The target was the enamine deaminase RidA from Pseudomonadota.

Target sequence: MTDIKRFDTDLRMSQAVVHAQTVYLAGQCGTAHAPIDVQTREALAKVDHHLAAVGSDKTWLLTVTIWLVSIVDYDAVNTVWDAWMPPGAAPARSCGEVQIGGDGYDIEIICTAALP

Starting nanobody, numbered sequentially along the chain: EVQLLESGGGEVQPGGSLRLSCAASGFILSEYRVSWYRQAPGKQREWVSTISDAGKLAYAESVKGRFTISRDNAKNTLYLQMSSLRAEDTAVYYCAKEGIVRTPRGRYISFYYWGQGTLVTVKP

Predicted complex (target, then binder):
């Protein structure tokens, strides 16, 4: 039976879960009501933080799902994303319009990654 | 047509206060998220504060409790009340509005309208 490791866990959720050499991150958001570029940078910084905490990094990303409250933000998000993404390391990415829980959050980023 | 004009910058002692203004024209300020950014010499522009169209307020952690964003809808003007100023607050302050255009192919492109900035110097 393969162990499940949980990181930064509260009663409702874990920020990261590791099983069978795969990392699963909880959805990451930025500061509510901040501009979309700020929310995107902060969410990606949290992705960097949680990956590093389990011994991975963004070059090991497998899947990324981006939830946007409004598709009009797609270009602004991609501008931040393209500056953040290392050449040759792009994950399988999906982006779609979703009503996100919590007032003022315009983006949520959900990742899986491999362990090196 | 969209124009933003900042004013109210100057020199101030540590612990002092300043009020910045941003006169907006070419759009109704209360219909959009509008923000303050700042840029210290040799650093990237950083976000300071935002007021949403619904009047919700957000602040960068570095200014929370010291700066207050507000607007006067009748004057179409955005404000930043700065207090307890520190040397690290020295920067050119910009107000900003996001613009979005729909391309003929149905995609959306976003960009920022910026003012020319107003310099705030907090003396050592």
């Amino acid at each position: 039976m393969t162990d499940i490791k949980r990181f930064d866990t509260d009663l409702r959720m874990s920020q990261a879960v590791v099983h069978a050499q795969t990392v699963y991150l909880a959805g990451q958001c930025g500061t509510a009501h901040a501009p979309i570029d700020v929310q995107t940078r902060e969410a990606l910084a949290k992705v960097d933080h949680h990956l590093a905490a389990v011994g991975s990094d963004k070059t090991w990303l497998l899947t990324v799902t981006i939830w946007l409250v409004s598709i009009v933000d797609y270009d602004a998000v991609n501008t931040v994303w393209d500056a953040w993404m290392p050449p040759g390391a792009a994950p399988a990415r999906s982006c779609g319009e979703v009503q996100i829980g919590g007032d003022g959050y315009d983006i949520e980023i959900i990742c899986t990654a491999a362990l090196p | 047509e969209v124009q933003l004009l900042e004013s109210g910058g100057g020199e101030v002692q540590p612990g002092g206060s300043l009020r910045l203004s941003c006169a907006a024209s070419g759009f109704i300020l209360s219909e959009y998220r509008v923000s303050w950014y700042r840029q210290a010499p040799g650093k990237q522009r950083e976000w300071v504060s935002t007021i949403s169209d619904a009047g919700k307020l957000a602040y960068a952690e570095s200014v929370k409790g010291r700066f207050t964003i507000s607007r006067d809808n009748a004057k179409n003007t955005l404000y930043l009340q700065m207090s307890s100023l520190r040397a690290e607050d020295t920067a050119v302050y910009y107000c900003a509005k996001e613009g979005i255009v729909r391309t003929p192919r149905g995609r959306y492109i976003s960009f920022y309208y910026w003012g020319q900035g107003t310099l705030v110097t907090v003396k050592p």

All structures and binding outcomes were predicted by a model, and none was measured experimentally.

The I100R/Y112L variant brought neither gain nor loss in predicted binding. In the binder's CDR3, Arg100 rested against target Val72 as isoleucine had, presumably through its aliphatic stem. Leu112 gave up the tyrosine's faint contact with target Pro35 and Asp37. The starting design remained the current lead.

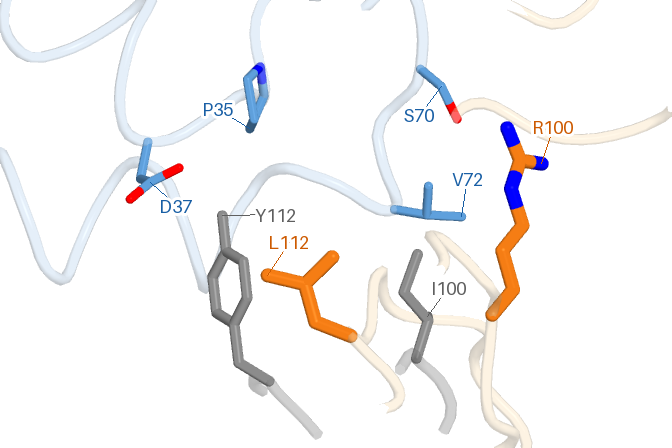
I100R and Y112L near target Pro35, Asp37 and Val72, with old side chains in gray, new ones in orange and target residues in blue. The close-ups each come from a single predicted structure, whose polar contacts are dashed; the text goes by what most predictions agree on, which may be fewer bonds.

R33Y/Y108M was a predicted loser by a wide margin. Arg33 in CDR1 had lain against target His33, hydrogen-bonded to the Ala34 backbone and formed a salt bridge with Asp106, whereas Tyr108 in CDR3 only grazed target Val72. The candidate could not be placed reliably. Loss of the arginine seemed the likelier cause, although the pair did not isolate it.

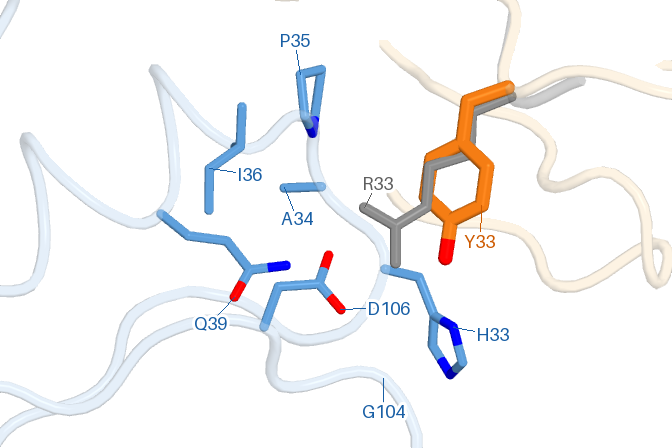
R33Y laid onto the earlier pose, near target His33, Ala34 and Asp106.

Given R33N/R107V, the model expected greatly diminished binding and found no dependable binding mode. Arg107 in CDR3 had made no stable contact, which again pointed to binder position 33, where a short, neutral asparagine could not reproduce the salt bridge.

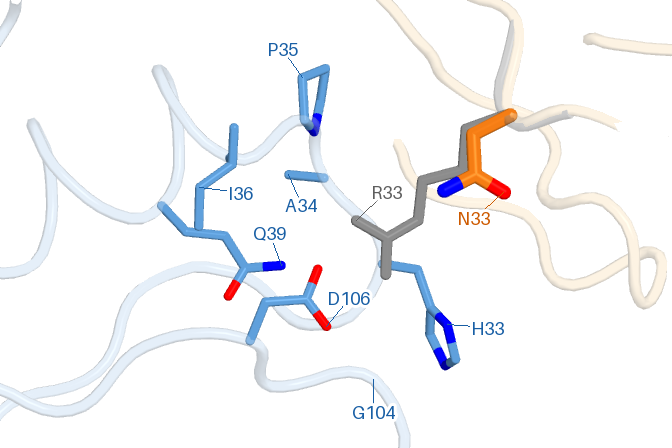
R33N laid onto the earlier pose, near target His33, Ala34 and Asp106.

The S110N variant was predicted to bind about as well as the current lead and was not retained. Ser110 in CDR3 had only brushed target Ala76. Asn110 packed against target Val72, made a main-chain hydrogen bond with it and hydrogen-bonded to Asp73. The contacts did not explain why these additions brought no gain.

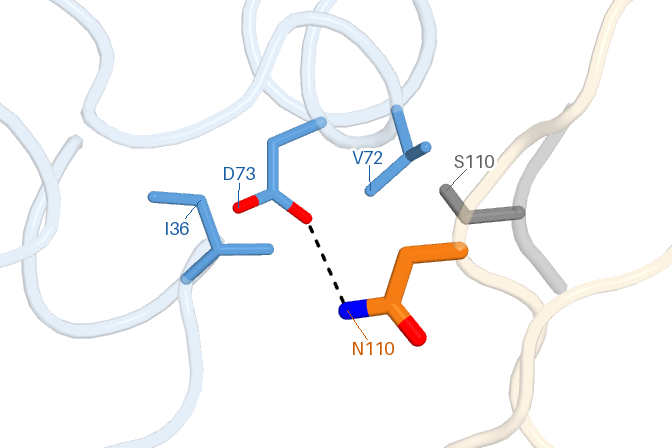
S110N near target Val72 and Asp73, with the old binder laid onto the new pose.

R33S was a heavy loser for modelled binding, leaving the complex without a trustworthy geometry. This single substitution isolated the importance of binder Arg33. Serine probably lacked both the reach and the charge to engage target Asp106.

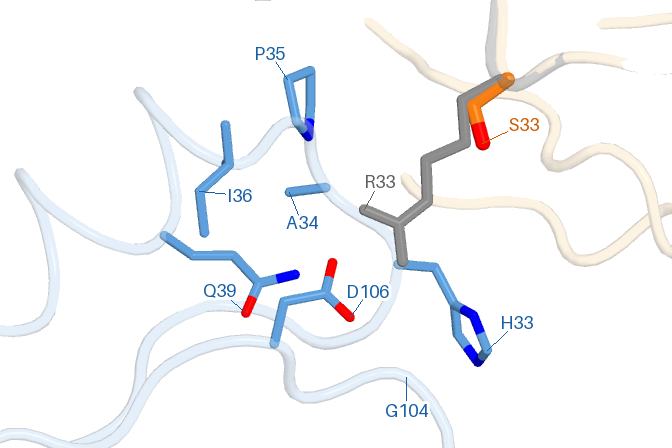
R33S laid onto the earlier pose, near target His33, Ala34 and Asp106.

Given S35V/Y108S, the model expected improved binding, and this candidate became the current lead. Binder positions 35 and 108 made only glancing contact with target Pro35 and Val72, respectively, both before and after. Elsewhere, Thr50 in CDR2 now packed against target His33 and hydrogen-bonded to its backbone, and binder Glu98 no longer sat near the like-charged target Asp73. That repulsion had also disappeared without benefit in I100R/Y112L and S110N, so closer seating on His33 was the more plausible explanation. Neither substitution could be credited alone.

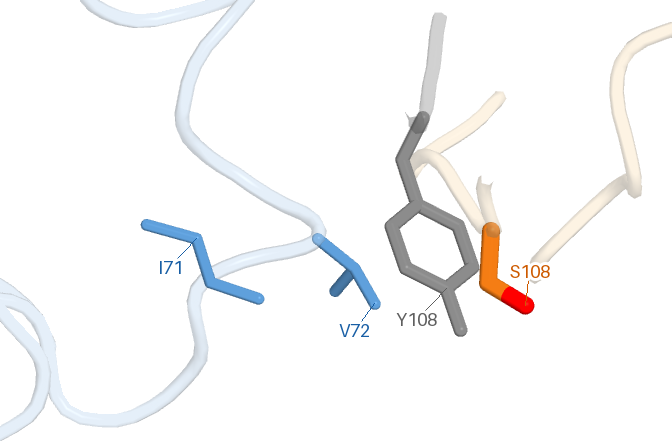
Y108S near target Ile71 and Val72.

The R33K/S110A variant left predicted binding about level and was not carried forward. Binder Lys33 preserved the salt bridge to target Asp106 but lost the packing against His33. Binder Ser110 had by now engaged target Val72 and Asp73. Alanine kept the packing and main-chain bond with Val72, while losing the hydroxyl's bonds to both residues. A positive charge at 33 and a small residue at 110 thus appeared sufficient.

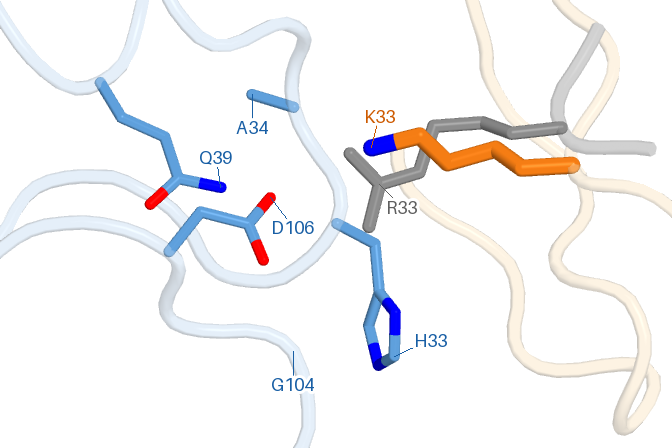
R33K near target His33 and Asp106.

K56M counted as neutral for predicted binding, and the current lead stood. Methionine at this CDR2 position lay against target His33 just as lysine had, suggesting that the contact relied on a long aliphatic chain more than on charge.

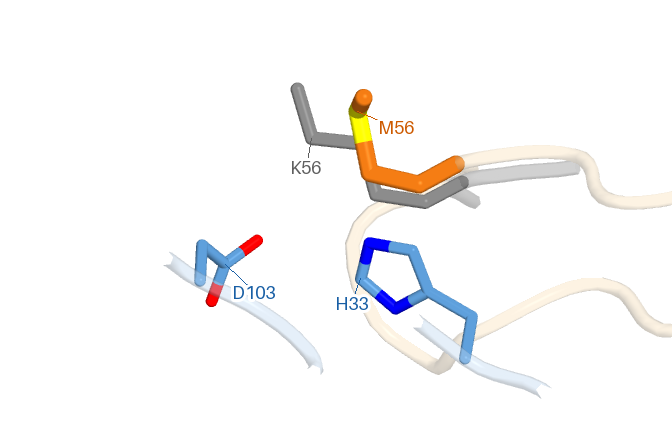
K56M near target His33 and Asp103.

With T50Q, the expected binding was far weaker, and the binder's placement became uncertain. Binder Thr50 had both packed against target His33 and bonded to its backbone. Glutamine can also form hydrogen bonds, but was probably too long for so close an approach.

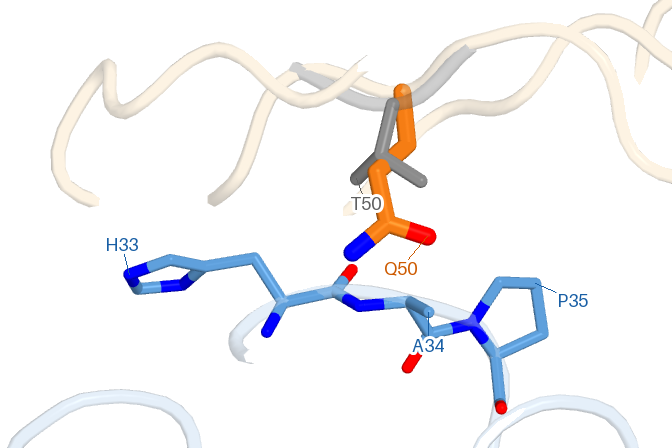
T50Q laid onto the earlier pose, near target His33, Ala34 and Pro35.

The S108Y/Y112I variant was a keeper, predicted to bind better, and became the current lead. The restored binder Tyr108 only skimmed target Val72, as serine had. Binder Tyr112 had packed against target Pro35, whereas isoleucine made no persistent contact. These contacts did not account for the gain, which could not be assigned to either substitution.

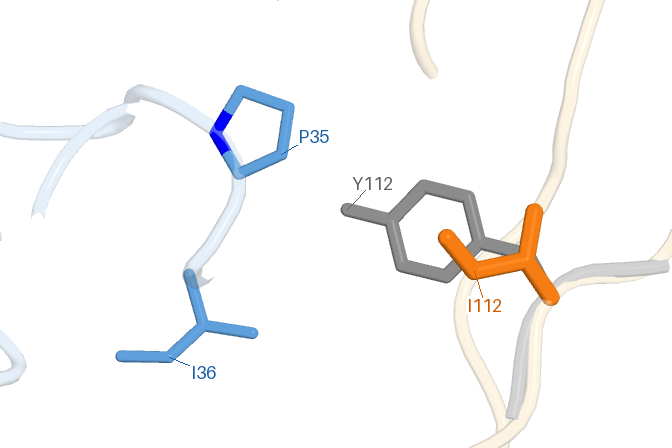
Y112I near target Pro35 and Ile36.

V35F was a winner for predicted binding and was carried forward. Val35 in CDR1 had scarcely reached target Pro35, but phenylalanine packed against it. Aromatic rings pair well with proline, and the larger side chain probably filled space left by serine and valine. The gain came even though binder Arg33 ceased to pack against target His33.

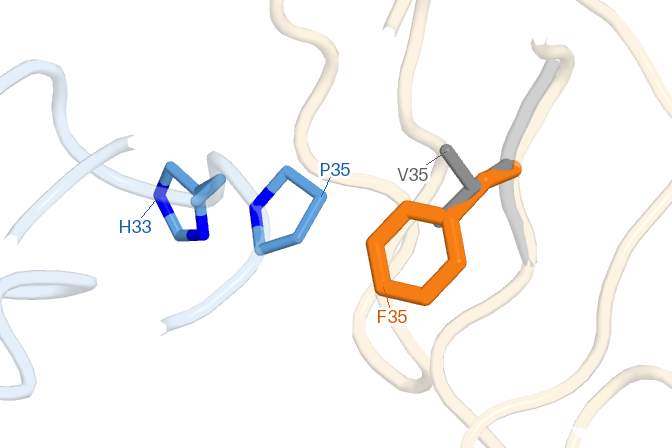
V35F near target His33 and Pro35.

Given K56V/S110V, the model expected sharply diminished binding. Binder Val56 still contacted target His33. Binder Val110 kept only the main-chain bond to target Val72, losing the packing and the side-chain bonds to Val72 and Asp73. Since alanine had been tolerated without a hydroxyl, valine's branching may have hindered the fit, although a contribution from K56V could not be excluded.

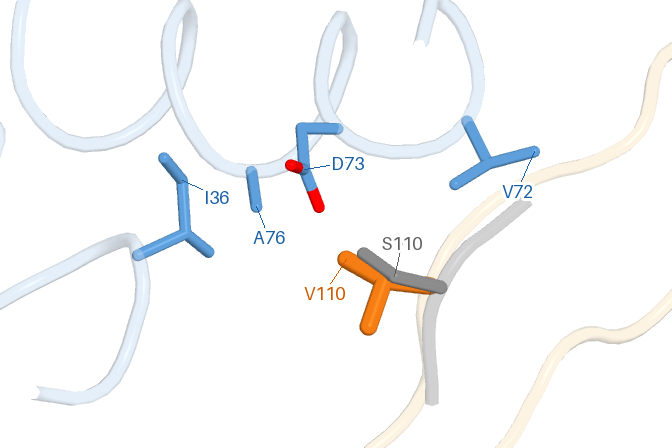
S110V near target Val72, Asp73 and Ala76.

The S52T/S110H variant was predicted to bind worse and was dropped. Thr52 in CDR2 turned a marginal contact with target His33 into packing. Binder His110 hydrogen-bonded to target Asp73 and the Val72 backbone and leaned on Asp73 and Ala76, but lost the packing and main-chain pairing with Val72. The bulky ring may have displaced the loop, though its effect was not isolated.

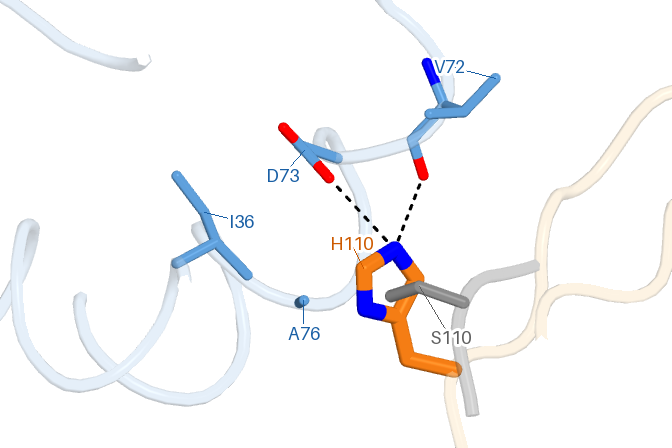
S110H near target Val72, Asp73 and Ala76, with the old binder laid onto the new pose.

S110H/I112Y was a loser for computed binding. Here binder His110 retained the packing and main-chain bond with target Val72 and the bond to Asp73, lacking only serine's additional bond to the Val72 backbone. Binder Tyr112 lightly touched target Pro35, Ile36 and Asp37. The decline of both histidine candidates suggested a poor fit at 110, but the reversion at 112 could also have contributed.

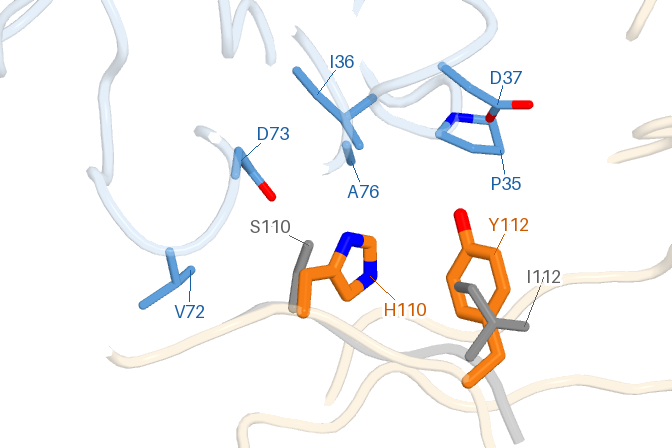
S110H and I112Y near target Pro35, Asp37, Val72 and Asp73.

Given R33N/Y108N, the model expected diminished binding. Binder Asn33 lost the salt bridge to target Asp106 and made no lasting contact, while binder Asn108 stayed at the fringe of target Val72. Binder Glu98 again approached target Asp73. The missing salt bridge was the likeliest cause, although this candidate still adopted a defined pose.

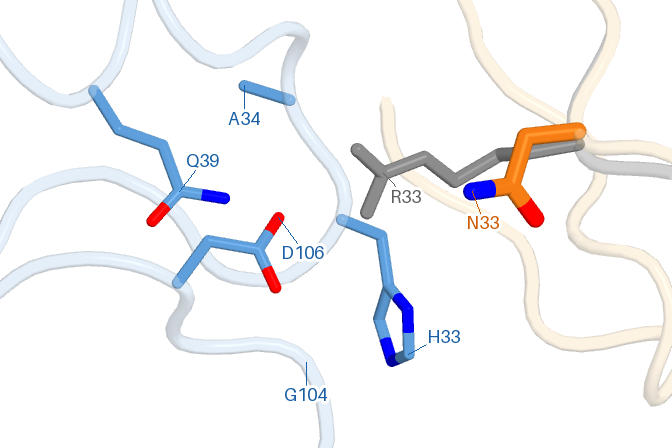
R33N near target His33, Ala34 and Asp106.

The R33N/K56L variant was predicted to bind far worse and was dropped. It replaced the binder residues that had paired with target Asp106 and flanked His33, and no credible complex emerged. The result fitted the other losses of charge at binder position 33, but the share due to leucine was unresolved.

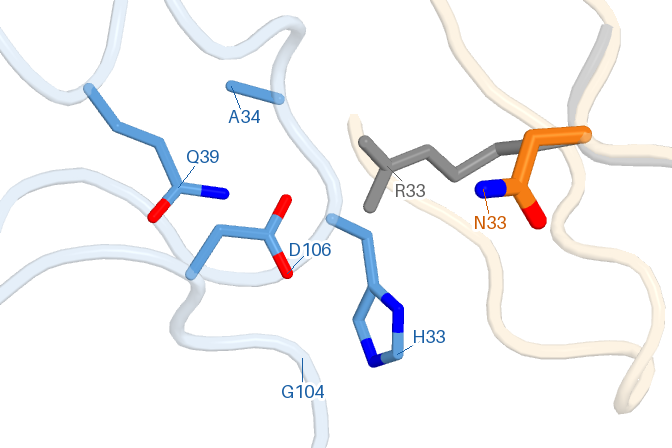
R33N laid onto the earlier pose, near target His33, Ala34 and Asp106.

The best design overall was the candidate produced by V35F, which differed from the start by S35F and Y112I. Its predicted binding was far better than that of the starting nanobody, and its interface was modelled with moderate confidence.

Final sequence: EVQLLESGGGEVQPGGSLRLSCAASGFILSEYRVFWYRQAPGKQREWVSTISDAGKLAYAESVKGRFTISRDNAKNTLYLQMSSLRAEDTAVYYCAKEGIVRTPRGRYISFIYWGQGTLVTVKP

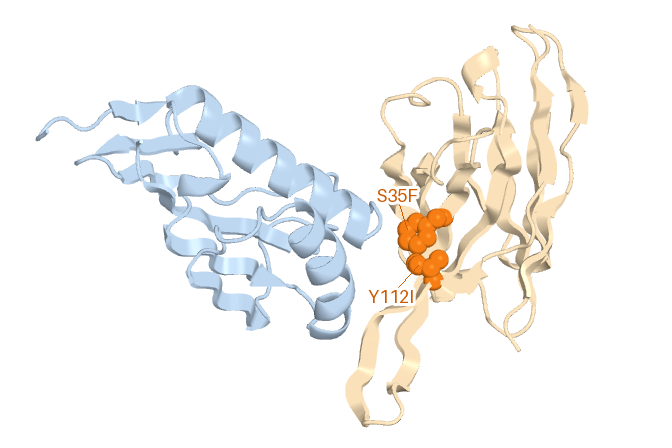
The final complex, with the target in pale blue, the binder in pale orange and side chains that differ from the start as orange spheres.

The predictions favored a binder that engaged two patches of RidA. At the first, target Asp106 called for a long, positively charged residue at binder position 33, either arginine or, in the one candidate tested, lysine. The nearby target loop from His33 to Pro35 favored close packing. Binder Phe35, supported by framework Tyr37 and Trp47, presented aromatic rings to the proline. The compact binder Thr50 bonded to the histidine's backbone, while binder Ala58 and a long side chain at 56, lysine or methionine, packed against that residue.

At the second patch, target Val72 and Asp73 were suited by serine at binder position 110, which combined main-chain pairing with side-chain hydrogen bonds, although alanine and asparagine were tolerated. Binder Ile100 added packing against Val72, and binder Arg107 formed a salt bridge with target Asp75 in the final model. Isoleucine at binder position 112 accompanied a gain without making a stable contact. The predictions disfavored neutral residues at binder position 33, glutamine at 50 and, on the evidence of paired substitutions only, valine or histidine at 110.